This site sets a mixed chemical problem: how can one small binder satisfy greasy, charged and polar neighbours at once? The target is a pentapeptide repeat-containing protein from Chloroflexota, and the binder is a nanobody, which grips mainly through three variable loops. Everything told here, structures and outcomes alike, is computed: a structure prediction model's confidence in the interface stands in for the effect of each swap, and nothing was measured.

Target sequence: MTTVLITACGPNYDAINGCEIDAKTKCPKVDLSEAVLIEANLSQGDLSGANLSQTDLSGANLIYTDLREANLTDANLTGADLMGADLRDANLTRTNLTGAGYNKFTQFPEGFDVKEAGMSWNGGTAAK

Starting binder sequence: QVQLQESGGGLVQAGGSLRLSCTASGRTFRILEEGWFRQAPGKDREFVAAIDLIYGSTDNAGSVKGRFTISRDNAKNTVYLQMNSLKPEDTAVYYCAAFAVDLEDLDEFTYYWGQGTQVTVSS

This is the structural model for those sequences.
Amino acid sequence: MTTVLITACGPNYDAINGCEIDAKTKCPKVDLSEAVLIEANLSQGDLSGANLSQTDLSGANLIYTDLREANLTDANLTGADLMGADLRDANLTRTNLTGAGYNKFTQFPEGFDVKEAGMSWNGGTAAK
Amino acid sequence: QVQLQESGGGLVQAGGSLRLSCTASGRTFRILEEGWFRQAPGKDREFVAAIDLIYGSTDNAGSVKGRFTISRDNAKNTVYLQMNSLKPEDTAVYYCAAFAVDLEDLDEFTYYWGQGTQVTVSS
């Protein structure tokens, strides 16, 4: 990636409600409802118990993100990367997970059906 | 980049055992998951077993549950597949895989694959 003055400010986000929008963030129980976080990097972060209702997380990197007990009601996770993410006890009511990636270690709430949600298996197929 | 070196394949009689090893090397990476996949002639590559280095969980394909055990020696960056009670249908090329993140760019998550090791189970 070459340096371009305007594009260097790409998908980086300012903090929201005291939560840094970055890898390994620690924002349990934070209110991020209705935030626009398209393609945000929240990988390896702690968002347990967070309010993410109606949040736009399309294309976001949520690899190994702790989302236990998070409220994702009506959130857009289209195309997001959830490999290894922990969604146990998360509220996924009306969450759009079309094309979102998962693997064997992604953990879902009881009774969740990845095929019905239109999620995409990502195990073992990455190429550089 | 991560480089994966497999060993331990070979020819074994049905009912026998083999242990496969896979050692990861390279610089500036953290492995998040490791696992084994296999591919028999004329078939698609299929999942065998995996281990999660963040939570310590393991998972096995149904066809090998109770017979195969995945484990890891973190000090040696080596993952093992203990294969017991082998059957002719376990014959395949076995591939080690690692899902890793670049420690200098935490946005770079990549699967790495070994070259494969042949396991042949005779009846």
């Amino acid at each position: 990636m070459t340096t371009v003055l305007i594009t260097a400010c790409g998908p980086n986000y300012d903090a929201i409600n005291g939560c840094e929008i970055d890898a390994k963030t620690k924002c349990p129980k934070v209110d991020l409802s209705e935030a626009v976080l398209i393609e945000a990097n929240l990988s390896q972060g702690d968002l347990s118990g967070a309010n993410l209702s109606q949040t736009d997380l399309s294309g976001a990197n949520l690899i190994y993100t702790d989302l236990r007990e998070a409220n994702l009601t009506d959130a857009n996770l289209t195309g997001a990367d959830l490999m290894g993410a922990d969604l146990r006890d998360a509220n996924l009511t009306r969450t759009n997970l079309t094309g979102a990636g998962y693997n064997k270690f992604t953990q879902f709430p009881e009774g969740f059906d990845v095929k019905e949600a239109g999620m995409s298996w990502n195990g073992g197929t990455a190429a550089k | 980049q991560v480089q994966l070196q497999e060993s331990g394949g070979g020819l074994v009689q049905a009912g026998g055992s083999l242990r496969l090893s896979c050692t990861a090397s390279g610089r500036t990476f953290r492995i998040l998951e490791e696992g084994w996949f296999r591919q028999a002639p004329g078939k698609d590559r299929e999942f065998v077993a995996a281990i999660d280095l963040i939570y310590g969980s393991t998972d096995n394909a149904g066809s090998v549950k109770g017979r195969f055990t995945i484990s890891r020696d973190n000090a040696k960056n080596t993952v093992y597949l203990q294969m017991n009670s082998l059957k002719p249908e376990d014959t395949a090329v076995y591939y080690c895989a690692a899902f890793a993140v670049d420690l200098e760019d935490l946005d770079e998550f990549t699967y790495y694959w070994g070259q494969g090791t042949q396991v042949t189970v005779s009846s």

Residues are numbered sequentially along each chain, so the nanobody numbers follow no antibody scheme. The target's loops offer aromatic Tyr64 and Phe105, greasy Ile63 and Met83, positive Lys24 and Lys104, negative Asp86, and polar Asn41, Asn61 and Asn103. A binder has to match each patch with a suitable side chain. The starting nanobody, the first parent, has no reliably predicted placement on the target.

## Mutant 1: positions 33, 59 and 106

What does the triple swap of glutamate 33 to glutamine, aspartate 59 to threonine and leucine 106 to phenylalanine do to binding?

Prediction: It weakens binding, so the parent stays as it was. The three positions sit in the binder's first, second and third loops respectively. Two negative charges disappear and a larger, aromatic side chain arrives. Neither parent nor mutant settles into a trustworthy position, so there are no contacts to explain the result, and no single swap can be blamed.

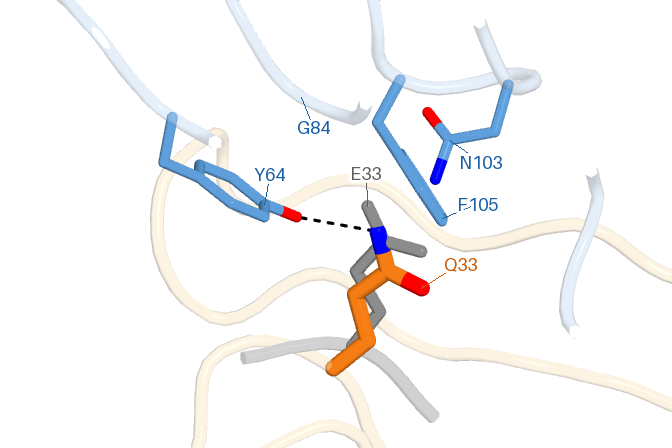
Close-up of glutamate 33 to glutamine, old side chain gray and new one orange, with target residues Tyr64, Gly84, Asn103 and Phe105 in blue. Each close-up shows one of several predicted models, with close polar atoms joined by dashes; the description keeps to bonds found in a majority of the models.

## Mutant 2: positions 51, 54 and 110

If the variant with isoleucine 51 to valine, isoleucine 54 to threonine and threonine 110 to valine were made, would it lose grip on the target?

Prediction: Yes, its grip would loosen, and the parent is kept. Positions 51 and 54 lie in the second loop, 110 in the third. The first swap trims a greasy side chain, the second makes one more polar, and the third does the reverse. Again the model commits to no placement before or after, so the cause stays open.

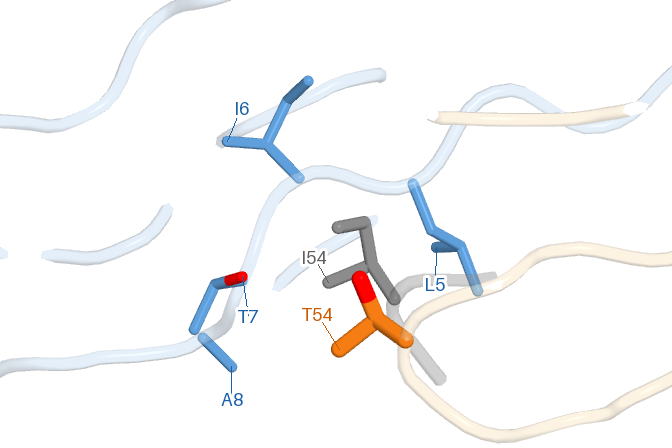
Close-up of isoleucine 54 to threonine, the old binder laid onto the new pose, with target residues Leu5, Ile6, Thr7 and Ala8.

## Mutant 3: positions 33, 52 and 55

Is the combination of glutamate 33 to leucine, aspartate 52 to asparagine and tyrosine 55 to arginine likely to strengthen binding?

Prediction: No, it probably weakens it, and the parent is unchanged. Two acidic side chains, one in the first loop and one in the second, become neutral, while second-loop position 55 gains a positive charge. With no dependable placement on either side of the comparison, the contacts cannot say which swap matters.

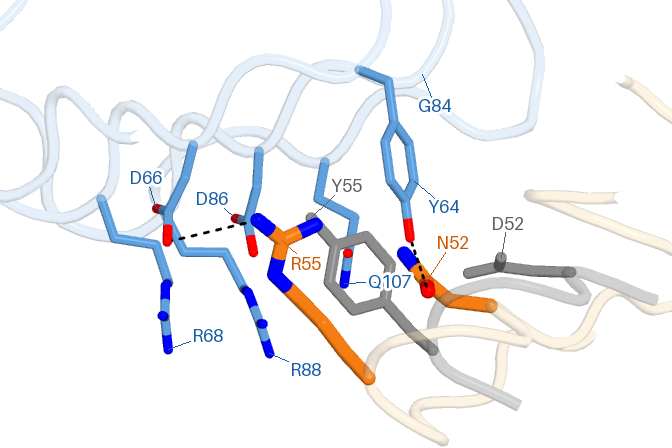
Close-up of tyrosine 55 to arginine and aspartate 52 to asparagine, with target residues including Tyr64, Asp86 and Arg88.

## Mutant 4: position 55

What's the verdict on tyrosine 55 to arginine, made alone?

Prediction: Favourable: binding improves by a large margin, and this mutant becomes the parent. A confident placement now appears. Arg55 lies against target Tyr64, and its side chain hydrogen-bonds to the backbone of target Gly84 and Phe105. Arginine is long and rich in hydrogen-bonding groups, which probably suits this spot. The same swap sat in the weaker mutant 3, so the trouble there likely came from its companions at 33 and 52, separately or together.

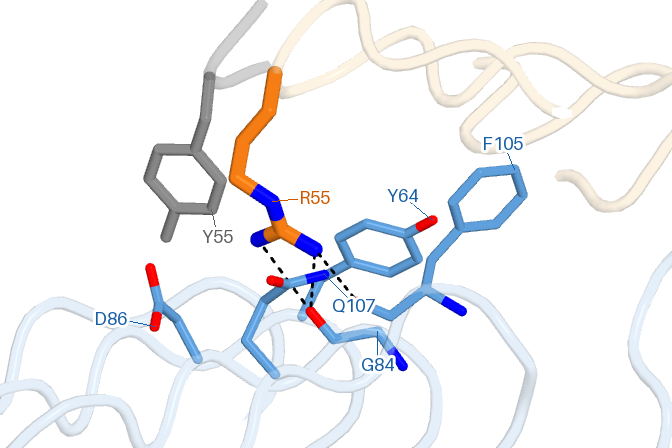
Close-up of tyrosine 55 to arginine, with target residues Tyr64, Gly84, Asp86, Phe105 and Gln107.

## Mutant 5: position 111

If tyrosine 111 to phenylalanine were made, would you call the result a stronger or weaker binder?

Prediction: Weaker, so the parent keeps its tyrosine. Tyr111, near the end of the third loop, rests on target Val4, Met83 and Gly124. Phe111 leans on Thr125 and Ala126 instead. The only chemical difference is the lost hydroxyl, so that polar group may help keep the ring in its better place, although no hydrogen bond to the target is seen for it.

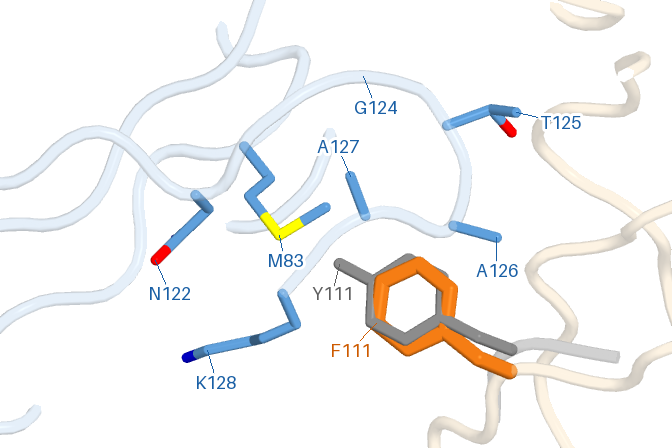
Close-up of tyrosine 111 to phenylalanine, with target residues including Met83, Gly124, Thr125 and Ala126.

## Mutant 6: positions 35, 109 and 111

What does combining glycine 35 to serine, phenylalanine 109 to proline and tyrosine 111 to leucine do to binding?

Prediction: It weakens binding severely, and the parent stands. In the parent, first-loop Gly35 has no lasting contact with the target. Third-loop Phe109 covers target Ser43 and Ile63 and shares a backbone-to-backbone hydrogen bond with Ile6, while Tyr111 rests on Val4, Met83 and Gly124. The mutant loses its confident placement altogether. Removing two aromatic rings probably hurts, but the three swaps cannot be separated.

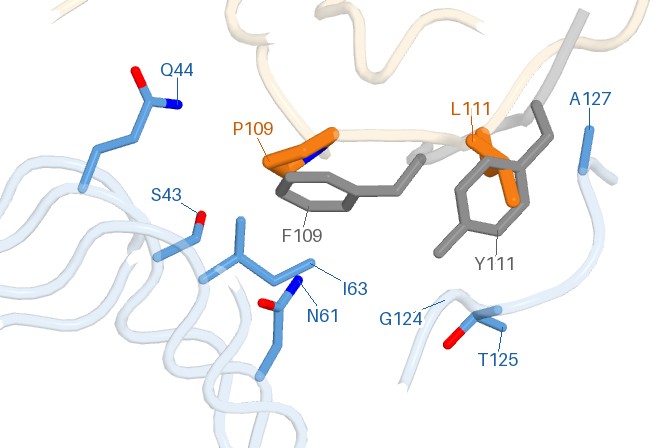
Close-up of tyrosine 111 to leucine and phenylalanine 109 to proline, with target residues including Ser43, Ile63 and Gly124.

## Mutant 7: position 55 again

If the arginine 55 to valine variant were made, would it lose grip on the target?

Prediction: Yes, its grip would loosen drastically, so Arg55 remains in the parent. The arginine's contact with target Tyr64 and its hydrogen bonds to the backbone of Gly84 and Phe105 vanish along with the confident placement. Valine is short, and its side chain can form neither hydrogen bonds nor a salt bridge, which probably explains the loss. Here a single swap isolates the effect.

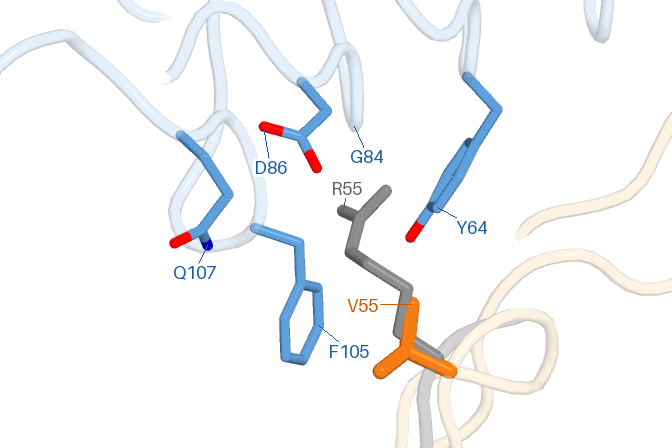
Close-up of arginine 55 to valine, the variant laid onto the earlier design's pose, with target residues Tyr64, Gly84, Asp86, Phe105 and Gln107.

## Mutant 8: positions 57, 107 and 108

Is the trio of serine 57 to phenylalanine, aspartate 107 to asparagine and glutamate 108 to threonine likely to strengthen binding?

Prediction: Yes, likely, and by a large margin; this becomes the new parent. In the second loop, Ser57 touches target Phe105, whereas Phe57 covers both Phe105 and Gln107. In the third loop, Asp107 only grazes Ala8 and Asn41, but Asn107 hydrogen-bonds through its side chain to Asn41, Asn61 and the backbone of Ala8. Position 108 goes from slight contact to none that lasts. Elsewhere, Arg55 gains a salt bridge with target Asp86, while framework residue Phe37 loses Ala126. A larger aromatic surface at 57 may help, but the credit is shared.

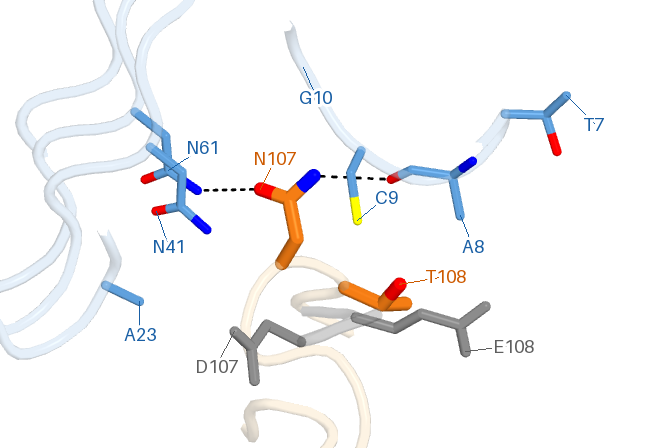
Close-up of aspartate 107 to asparagine and glutamate 108 to threonine, with target residues including Ala8, Asn41 and Asn61.

## Mutant 9: position 34

What's the verdict on glutamate 34 to asparagine?

Prediction: Neutral. Binding's about the same, so the parent keeps Glu34. This first-loop residue has no lasting contact with the target, and neither does its replacement. Losing a negative charge here probably matters little because the side chain is not part of the interface.

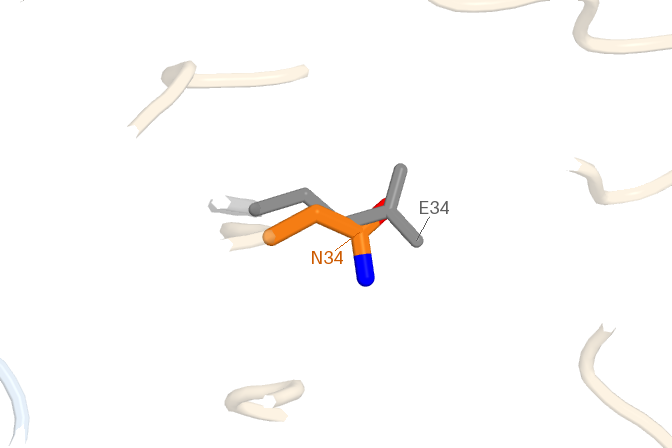
Close-up of glutamate 34 to asparagine, with no target residue close enough to be drawn.

## Mutant 10: positions 34, 106 and 108

If glutamate 34 to asparagine, leucine 106 to aspartate and threonine 108 to asparagine were made together, would you call the result a stronger or weaker binder?

Prediction: Stronger, and this mutant becomes the parent. Third-loop Leu106 lies on target Ala23 and Lys24, with a backbone hydrogen bond to Asn41. Asp106 keeps Ala23 and that bond, and adds a side-chain hydrogen bond to Asn41. A polar side chain probably suits this polar neighbour better. Positions 34 and 108 still make no lasting contact. The binder also shifts: Asn107 now lies against Asn41 but gives up its hydrogen bonds to that residue and to the backbone of Ala8. Since the swap at 34 was neutral alone, the gain probably involves 106, 108 or the combination.

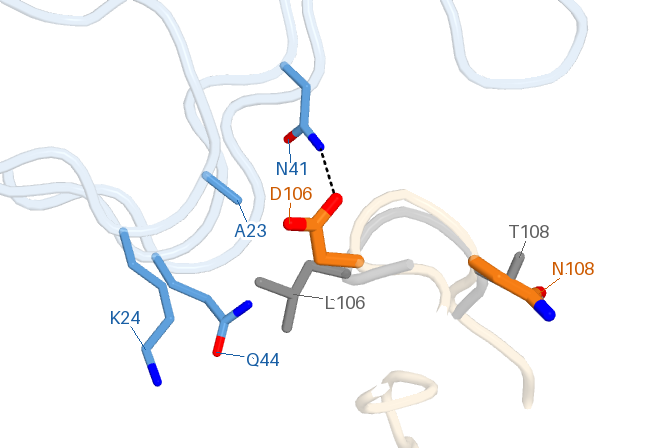
Close-up of leucine 106 to aspartate and threonine 108 to asparagine, with target residues Ala23, Lys24, Asn41 and Gln44.

## Mutant 11: positions 101, 105 and 111

What does joining valine 101 to alanine, aspartate 105 to asparagine and tyrosine 111 to leucine do to binding?

Prediction: It weakens binding, and the parent is retained. All three positions are in the third loop. Residue 101 merely grazes target Gln44 before and after, and 105 loses a faint touch on Cys9. Leu111 trades Met83 for Thr125 while keeping Gly124. Glu33 gains contacts with Thr125, but Asp106 loses its side-chain bond to Asn41 and Asn107 its bond to Asn61. Those lost polar links may outweigh the gains; which swap causes them is unclear.

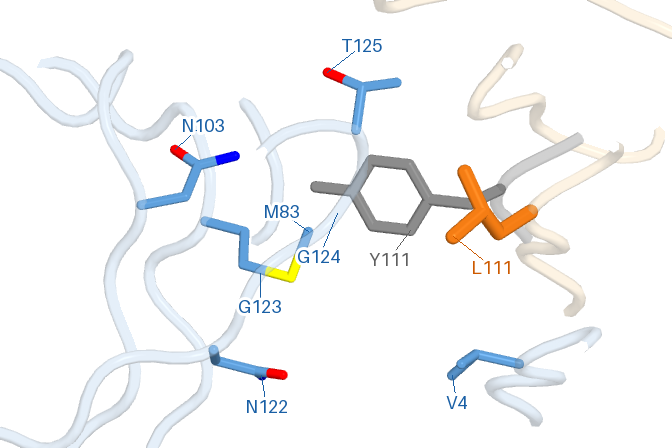
Close-up of tyrosine 111 to leucine, with target residues including Met83, Gly124 and Thr125.

## Mutant 12: positions 105, 110 and 111

If the variant with aspartate 105 to asparagine, threonine 110 to serine and tyrosine 111 to leucine were made, would it lose grip on the target?

Prediction: Yes, its grip would loosen, and the parent carries on. The binder shifts within the site. Leu111 no longer covers target Met83 and Gly124, and has only a backbone-to-backbone hydrogen bond with Thr3. Ser110 grazes Thr3, Val4 and Leu5, and Tyr112 reaches Thr2, but framework residue Phe47 leaves Lys104. Losing the aromatic ring at 111 probably contributes, though the swaps came together.

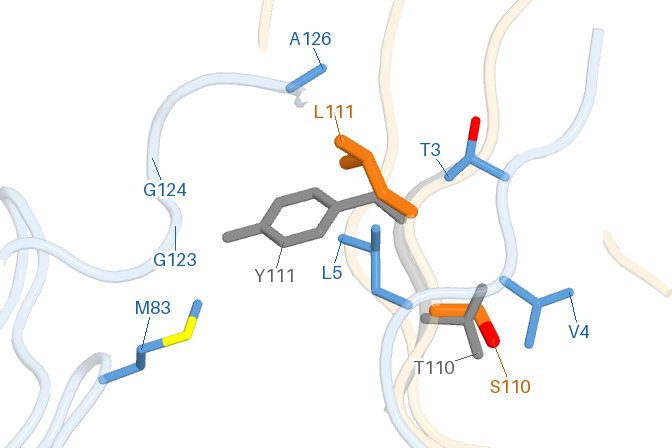
Close-up of tyrosine 111 to leucine and threonine 110 to serine, with target residues including Thr3, Met83 and Gly124.

## Mutant 13: positions 32, 33 and 59

Is the set of leucine 32 to aspartate, glutamate 33 to methionine and aspartate 59 to tyrosine likely to strengthen binding?

Prediction: No, it probably weakens it greatly, and the parent holds. In the parent's first loop, Leu32 covers target Tyr64, and Glu33 hydrogen-bonds to Tyr64 and Asn103 while lying against Tyr64 and Phe105. In the second loop, Asp59 forms a salt bridge with Lys104. The mutant has no confident placement. Neither methionine nor tyrosine carries the negative charge it replaces, a likely part of the loss, but the shares cannot be divided.

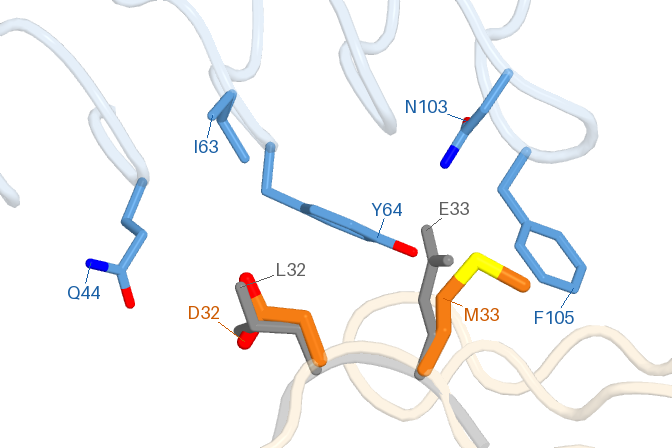
Close-up of glutamate 33 to methionine and leucine 32 to aspartate, the variant laid onto the earlier design's pose, with target residues including Tyr64, Asn103 and Phe105.

## Mutant 14: positions 51, 52 and 111

What's the verdict on isoleucine 51 to tryptophan, aspartate 52 to leucine and tyrosine 111 to leucine?

Prediction: Unfavourable, with much weaker binding; the parent remains. In its second loop, Ile51 only brushes target Phe105, while Asp52 lies against Tyr64 and Phe105. Tyr111 covers Met83 and Gly124. All of this is lost with the confident placement. The bulky tryptophan may not fit where isoleucine does, but that is only one candidate among three swaps.

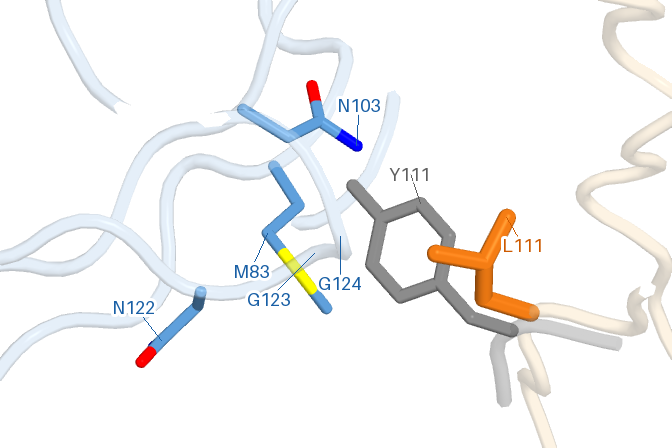
Close-up of tyrosine 111 to leucine, with target residues including Met83, Asn103 and Gly124.

## Mutant 15: positions 52, 57 and 106

If aspartate 52 to asparagine, phenylalanine 57 to serine and aspartate 106 to glutamate were made, would you call the result a stronger or weaker binder?

Prediction: Weaker, by a wide margin, so the parent is kept. Asn52 still lies against target Tyr64 and Phe105. Ser57 only grazes Phe105 and loses Gln107, and Arg55 loses its salt bridge with Asp86. Glu106 actually gains partners, including a salt bridge with Lys24 and a hydrogen bond to Gln44, yet loses its side-chain bond to Asn41. The smaller, non-aromatic side chain at 57 probably costs contact, but the drop cannot be pinned on one swap.

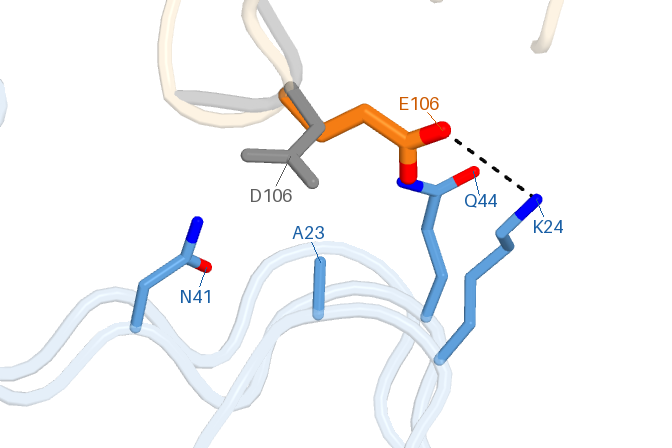
Close-up of aspartate 106 to glutamate, with target residues Ala23, Lys24, Asn41 and Gln44.

## The design that stands

Which design is best overall? Mutant 10, predicted to be far better than the start. It carries Asn34, Arg55, Phe57, Asp106, Asn107 and Asn108.

Final binder sequence: QVQLQESGGGLVQAGGSLRLSCTASGRTFRILENGWFRQAPGKDREFVAAIDLIRGFTDNAGSVKGRFTISRDNAKNTVYLQMNSLKPEDTAVYYCAAFAVDLEDDNNFTYYWGQGTQVTVSS

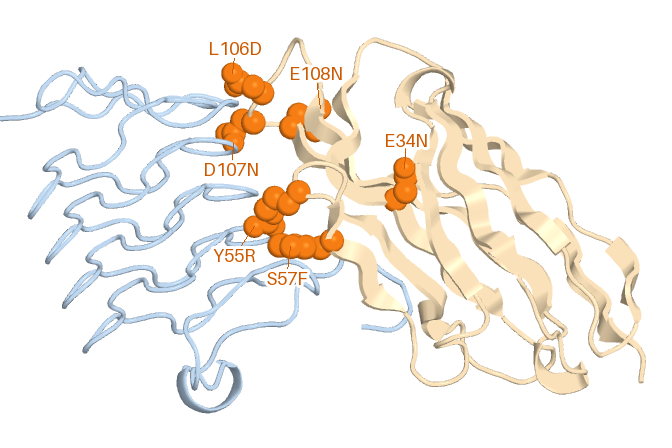
The whole final complex, target pale blue and binder pale orange, with the side chains that differ from the start shown as orange spheres.

## What this target wants from a binder

Which positions carry the interface? The clearest is 55, where the predictions favor arginine: it helps alone, and valine alone undoes the gain. It reaches target Tyr64, Asp86 and the backbone of Gly84 and Phe105.

Where is an aromatic ring favored? At 111, tyrosine is preferred: phenylalanine is worse alone, and leucine appears only in weaker combinations. Phenylalanine at 57, over Phe105 and Gln107, and at 109, over Ser43 and Ile63, also looks useful, though neither was tested alone.

Where is acid favored? Glu33 and Asp59 face Asn103 and Lys104 respectively, and every replacement tried at either falls in a weaker mutant, always with companions. Asp52 shows the same pattern, but its contacts do not explain why. Aspartate at 106 and asparagine at 107 suit the polar patch around Asn41 and Asn61, again with shared credit.

What should be avoided? The predictions disfavor giving up the arginine at 55 or the tyrosine at 111, and advise caution in neutralizing the acids at 33, 52 and 59. An extra salt bridge, as with glutamate at 106, does not guarantee a better design. Position 34 looks free to vary, at least between glutamate and asparagine.